User: The target is a DUF1059 domain-containing protein from Salegentibacter: MKVYHCRDAGFECKLEIHGDDKEEILRLAEIHALKVHGQEPSDQMREDMERLVRNEKHSPADDVKMNQ

The starting binder is a nanobody: DVQLVESGGGSVQAGGSLRLSCAASGKTFSDYMYGWFRQAPGKEREGVAAGISIYGVTYYADSVKGRFTVSLDNAENTVYLQMNSLKPEDTALYYCAAVDVDKISIFPYYGYAYWGQGTQVTVSS

Computed backbone of the complex, before any changes:
């Protein structure tokens, strides 16, 4: 499980993107940055965002939480 | 609060098709991410498909890719799930759910705050 926090990119933004696929997290993060923050995608932006994706540790005894 | 009402469930033979609808009301449709979820007896609830209107994106569980299509209709405030090539393993209670677009989970889902009552889908072999 991986997570991207928009606030880690320097925006006053509560957006969190969680998922198993880093490429999809980054794709959505780019769409969000353009549509919400007016930031055009670039190779540099993609590299910066990639460094901000964190792993969430899950032991074999831990299931992904379905907290509503 | 957004209110969600599912319809379109039923019984079909394997290989058949069904189209589920989820009517949303009470709040601005485009402020939410919508997801379809399902729960079979004795199993945990799982995410099936999701869509985010303002980003124009959709997501699918691997088990339904190529067979199921989620779509969002802003004009009718309705989310659809087109289910083709149905299998007995798709038998479940199907739920529509919504969450504010500022907190997104792309499988497994998290934090969906609003839920419909569910509609039963039964696929016989």

Where do they meet?

Advisor: In the binder's CDR3 loop, Ile104 and Ile106 form backbone hydrogen bonds with a target strand at Glu16 and His18. In CDR2, Ile52, Tyr55 and Tyr59 lie against a target helix bearing Glu24, Leu28, Ile31 and His32. Numbering is sequential along each chain, not an antibody scheme. All structures and outcomes here come from comparing predicted interfaces, not from measurement.

User: Call the best design so far the template. What does the first round's mutation, S53L, do?

Advisor: Ser53 in CDR2 has no stable target contact. With leucine, the design is more likely to bind, by the model, and becomes the template. Leu53 makes no lasting contact either, but the pose shifts and binder Trp115 meets target Met66, suggesting an indirect effect.

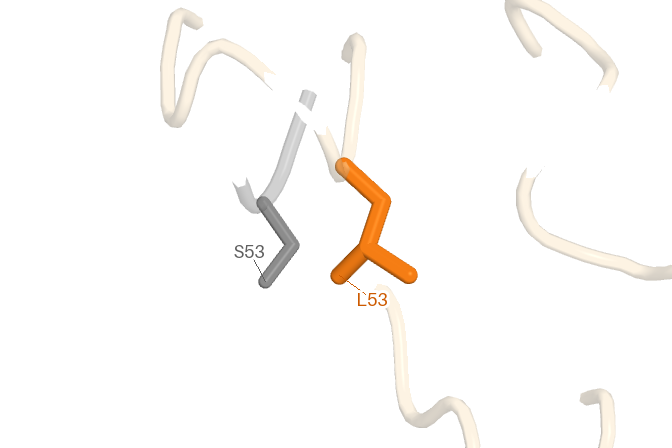
S53L, with the old side chain gray and the new one orange; target residues, blue elsewhere, are too distant to appear. The close-ups each come from a single predicted structure, whose polar contacts are dashed; the text counts only contacts that most of the models share.

User: What about I54L and Y55F together?

Advisor: Binder Ile54 grazes target Lys35, while Tyr55 rests against target Leu28, Ile31 and His32 and hydrogen-bonds to that histidine. The model makes this variant far less likely to bind and cannot place it reliably. Losing the tyrosine hydroxyl may matter, but this round cannot separate the mutations.

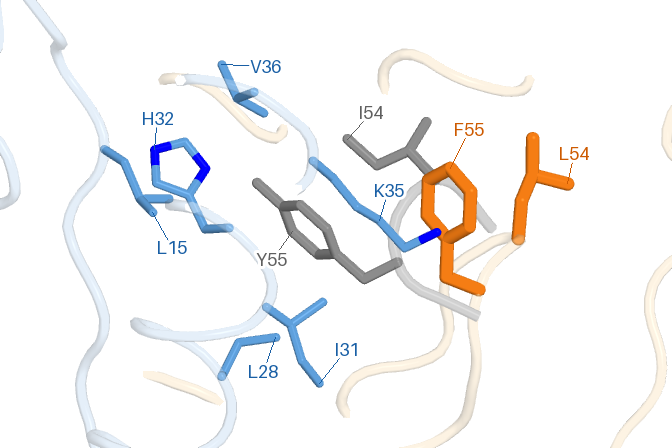
I54L and Y55F, laid onto the template's pose, with target Leu28, Ile31, His32 and Lys35.

User: And Y112V, in CDR3?

Advisor: Tyr112 has no consistent target partner. Binding is predicted to be much less likely with valine. No dependable pose emerges, and the contacts do not explain why.

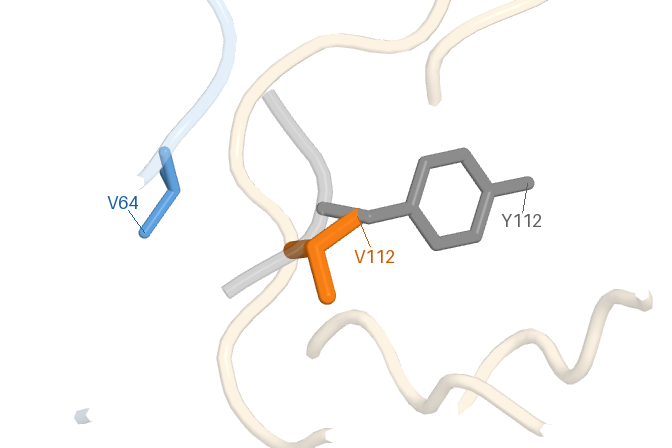
Y112V, with target Val64.

User: How does Y59H fare?

Advisor: In the template, CDR2's Tyr59 lightly touches target Glu24 and Leu28. Histidine leaves the design far less likely to bind, by the model, with its placement uncertain. Such faint contacts hardly account for so large a loss.

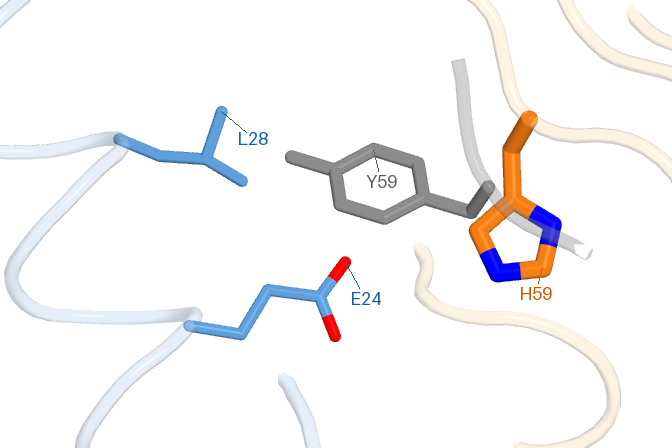
Y59H, with target Glu24 and Leu28.

User: What happens with V101W?

Advisor: Val101 in CDR3 just brushes target Leu15. The model finds the tryptophan variant much less likely to bind. It has no clear pose, perhaps because the loop cannot accommodate the bulky ring.

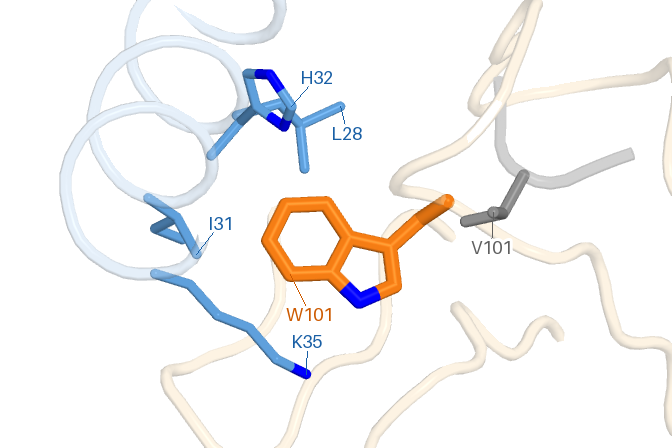
V101W, with target Leu28, Ile31, His32 and Lys35.

User: And I104M?

Advisor: Binder Ile104 nestles against target Leu15 and Leu28, its backbone bonded to Glu16 and His18. With methionine, predicted binding is far less likely, and the pose is unresolved. Both side chains are hydrophobic, so isoleucine's branched, strand-favoring shape may be what counts.

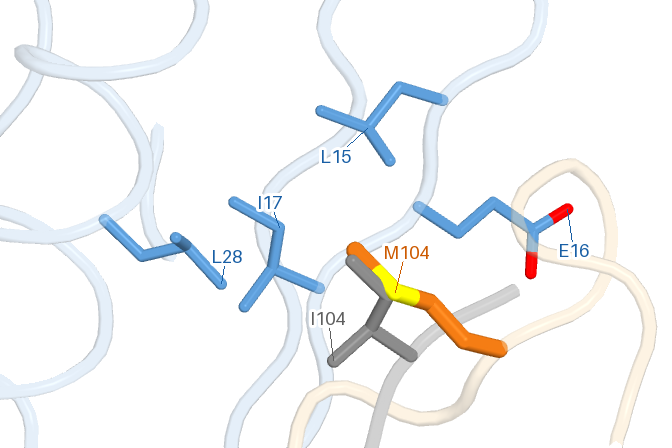
I104M, laid onto the template's pose, with target Leu15, Glu16, Ile17 and Leu28.

User: What do S105H and Y109P do together?

Advisor: In CDR3, Ser105 skims target His18, and Tyr109 has no regular contact. The pair makes binding more likely, by the model, and both join the template. His105 lies against target His18 and Pro109 grazes target Lys65, while binder Trp115 leaves Met66. A ring offers His18 more surface than serine does, but neither mutation can be credited alone.

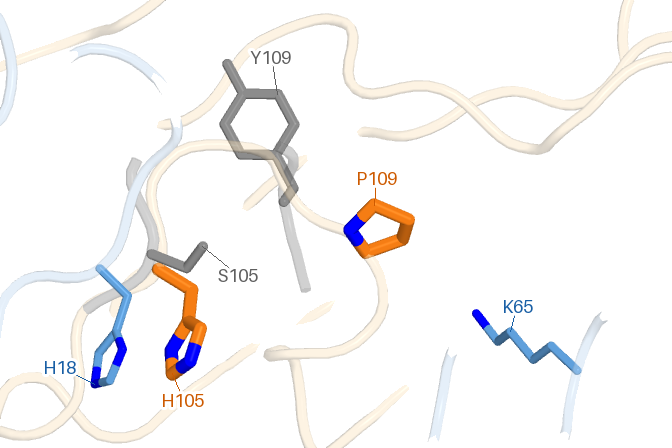
S105H and Y109P, with target His18 and Lys65.

User: What about Y55F by itself?

Advisor: Binder Tyr55 still covers target Leu28, Ile31 and His32, hydrogen-bonding to the last. The phenylalanine variant is computed to be far less likely to bind and has no trustworthy pose. Only the hydroxyl is removed, which points to that hydrogen bond as important.

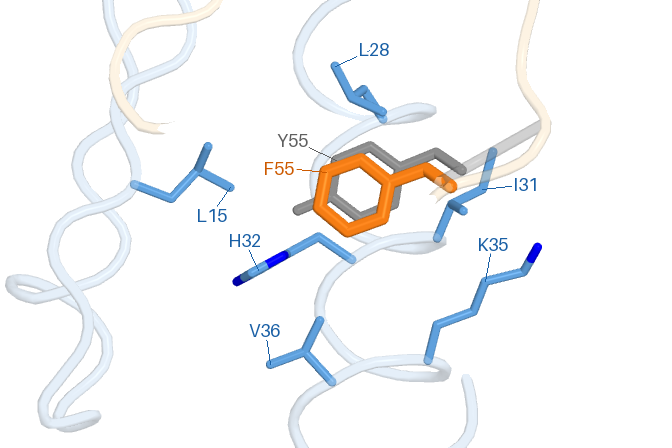
Y55F, with target Leu28, Ile31 and His32.

User: And V101Y?

Advisor: Binder Val101 keeps its faint contact with target Leu15. Tyrosine makes binding much less likely in the model, with no settled placement. As with tryptophan, size may be the difficulty.

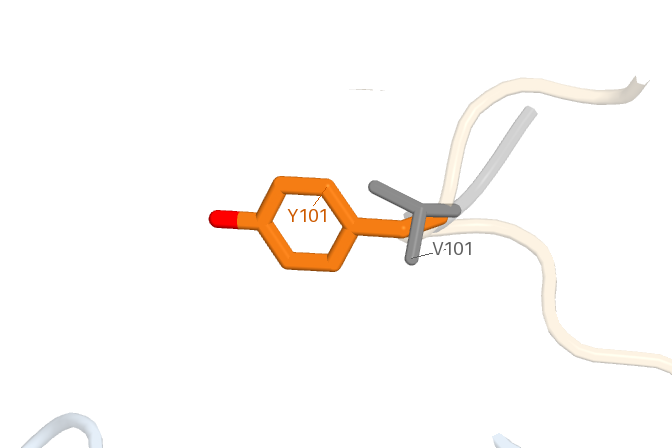
V101Y, with no target residue near enough to draw.

User: What does K103R do?

Advisor: Lys103 in CDR3 leans on target Glu16. The arginine variant is about as likely to bind, by the model, so lysine stays. Arg103 only brushes Glu16, but retaining a positive charge near that acid may suffice.

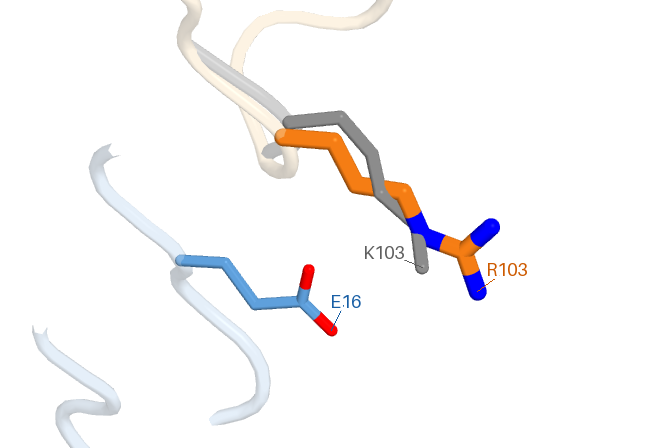
K103R, with target Glu16.

User: How about P108I?

Advisor: Pro108 in CDR3 sits against target Met1. The model rates this variant more likely to bind, and it becomes the template. Ile108 keeps Met1 and also reaches target His18 and Gly19, so the larger side chain plausibly covers more of the strand. Elsewhere, binder Tyr110 gains target Pro60, while Ile104 loses target Leu15.

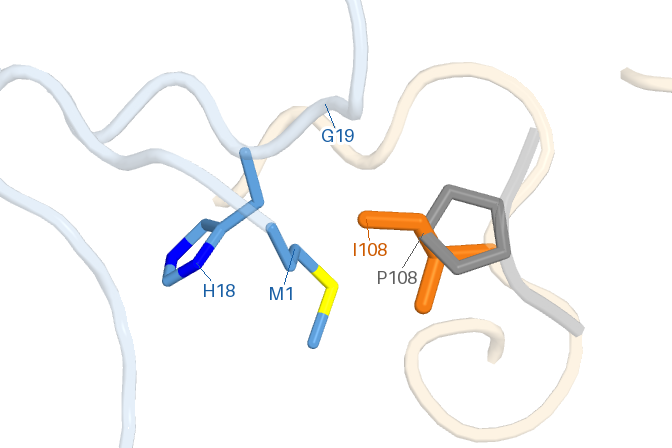
P108I, with target Met1, His18 and Gly19.

User: And K103R on this template?

Advisor: Binder Lys103 now both rests on target Glu16 and forms a salt bridge with it. The predicted likelihood of binding is essentially unchanged, and lysine remains. Arginine preserves the bridge, though the close packing and binder Tyr110's contact with target Pro60 disappear. Charge seems to matter more than exact shape.

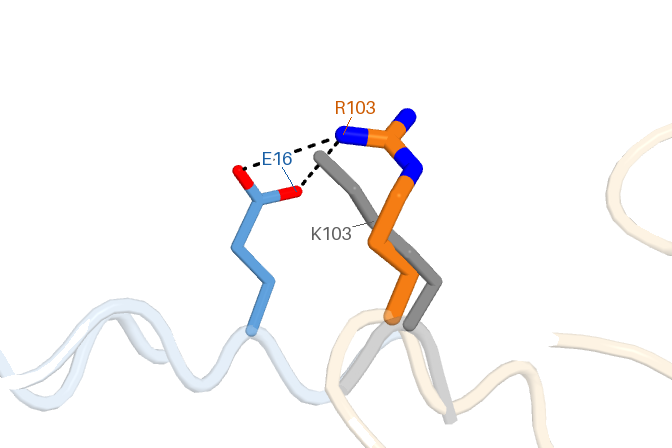
K103R, beside target Glu16.

User: What comes of Y55L?

Advisor: Binder Tyr55 spans target Leu28, Ile31 and His32, with its hydrogen bond intact. By the model, the leucine variant is far less likely to bind. Leu55 touches His32 and makes a backbone hydrogen bond to target Lys35. Binder Val57 and Tyr59 gain helix contacts, while Tyr110 loses target Pro60. Apparently these gains cannot replace a ring carrying a hydroxyl.

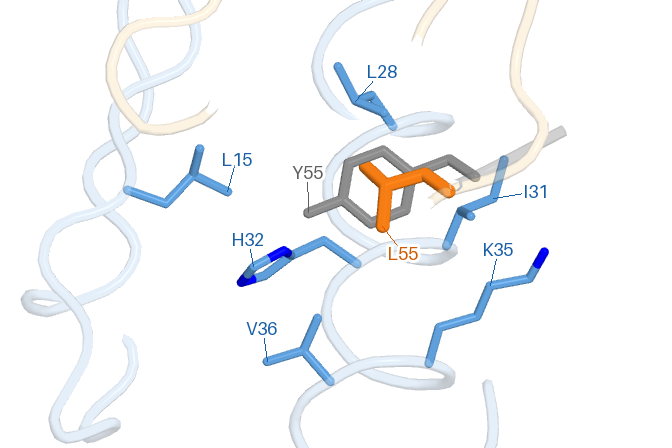
Y55L, with target Leu28, Ile31, His32 and Lys35.

User: And V101Y on the current template?

Advisor: Binder Val101 again just reaches target Leu15. Binding comes out much less likely in the prediction. Tyr101 touches Leu15 just as lightly, and binder Ile104 regains it, but Lys103 loses its bridge to target Glu16 and Tyr110 leaves target Pro60. A large ring here may disturb the rest of CDR3.

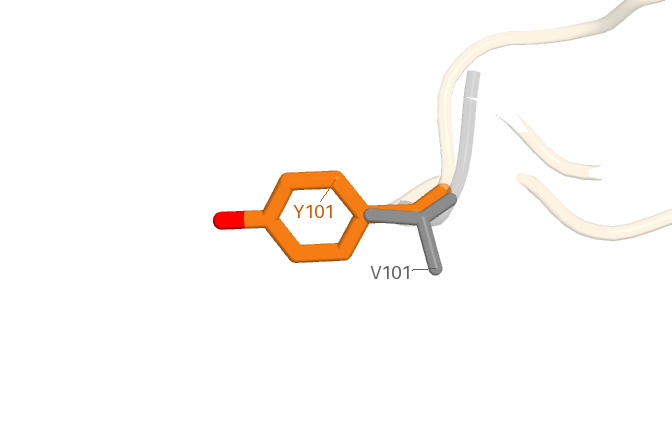
V101Y, with no target residue in drawing range.

User: What about F107L?

Advisor: Phe107 in CDR3 has no persistent target contact. Leucine makes the design more likely to bind, by the model, and is carried forward. Leu107 finds no stable partner either, but binder Ile104 returns to target Leu15, so the loop may settle differently.

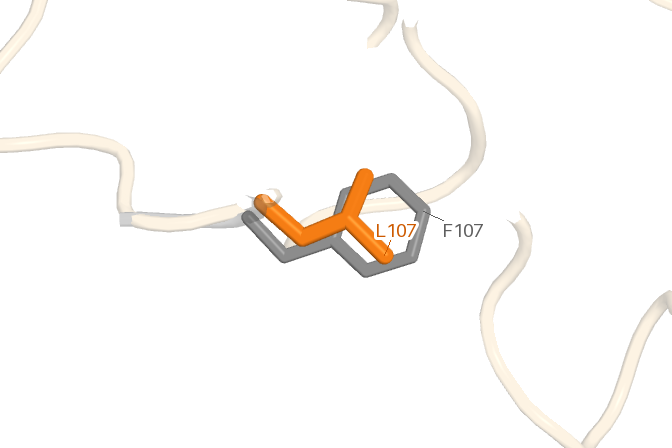
F107L, with no target residue close enough to show.

User: How does Y110V turn out?

Advisor: Tyr110 in CDR3 now lies against target Met1 and His58. The model finds binding about equally likely with valine, and tyrosine stays. Val110 holds neither contact, which suggests they contribute little.

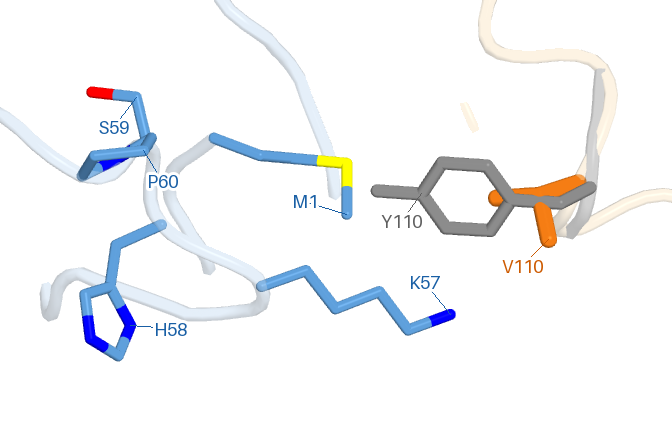
Y110V, with target Met1, His58 and Pro60.

User: And I106R?

Advisor: Binder Ile106 pairs its backbone with target His18 and rests against target Glu24. Arginine makes predicted binding far less likely, leaving no reliable pose. Despite the nearby acid, a long, charged side chain probably fits poorly where strand meets helix.

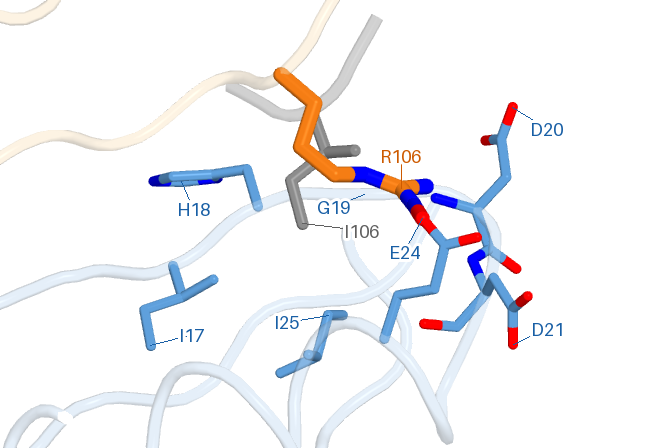
I106R, with target Ile17, His18, Asp20 and Glu24.

User: Which design comes out best overall?

Advisor: The one carrying S53L, S105H, F107L, P108I and Y109P. By the model, it is far more likely to bind than the starting nanobody, and its interface is confidently predicted.

Its sequence is: DVQLVESGGGSVQAGGSLRLSCAASGKTFSDYMYGWFRQAPGKEREGVAAGILIYGVTYYADSVKGRFTVSLDNAENTVYLQMNSLKPEDTALYYCAAVDVDKIHILIPYGYAYWGQGTQVTVSS

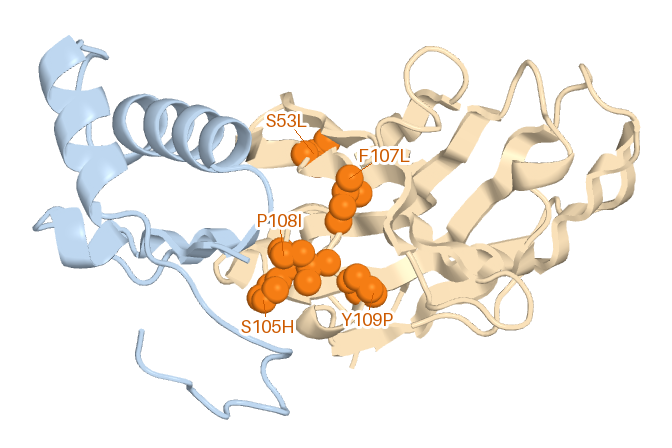
The final complex, with the target pale blue, the binder pale orange and side chains that differ from the start as orange spheres.

User: What does this target want from a binder?

Advisor: The predictions favor a CDR3 that pairs with the target strand, with binder Asp102, Ile104 and Ile106 making backbone hydrogen bonds to target Glu16 and His18. Along that loop, they favor branched hydrophobic isoleucines at 104, 106 and 108, and accept lysine or arginine at 103, facing target Glu16. Binder His105 lies on target His18, though its benefit is seen only together with Pro109.

Against the target helix, they favor tyrosine at binder position 55, with its ring on Leu28 and Ile31 and a hydrogen bond to His32. Leucines at binder positions 53 and 107 appear to help indirectly, and 110 tolerates valine.

They disfavor large aromatics at binder position 101, methionine at 104, arginine at 106, and phenylalanine or leucine at 55. They also favor keeping binder Tyr59 and Tyr112, so sparse target contact does not make a residue safe to replace.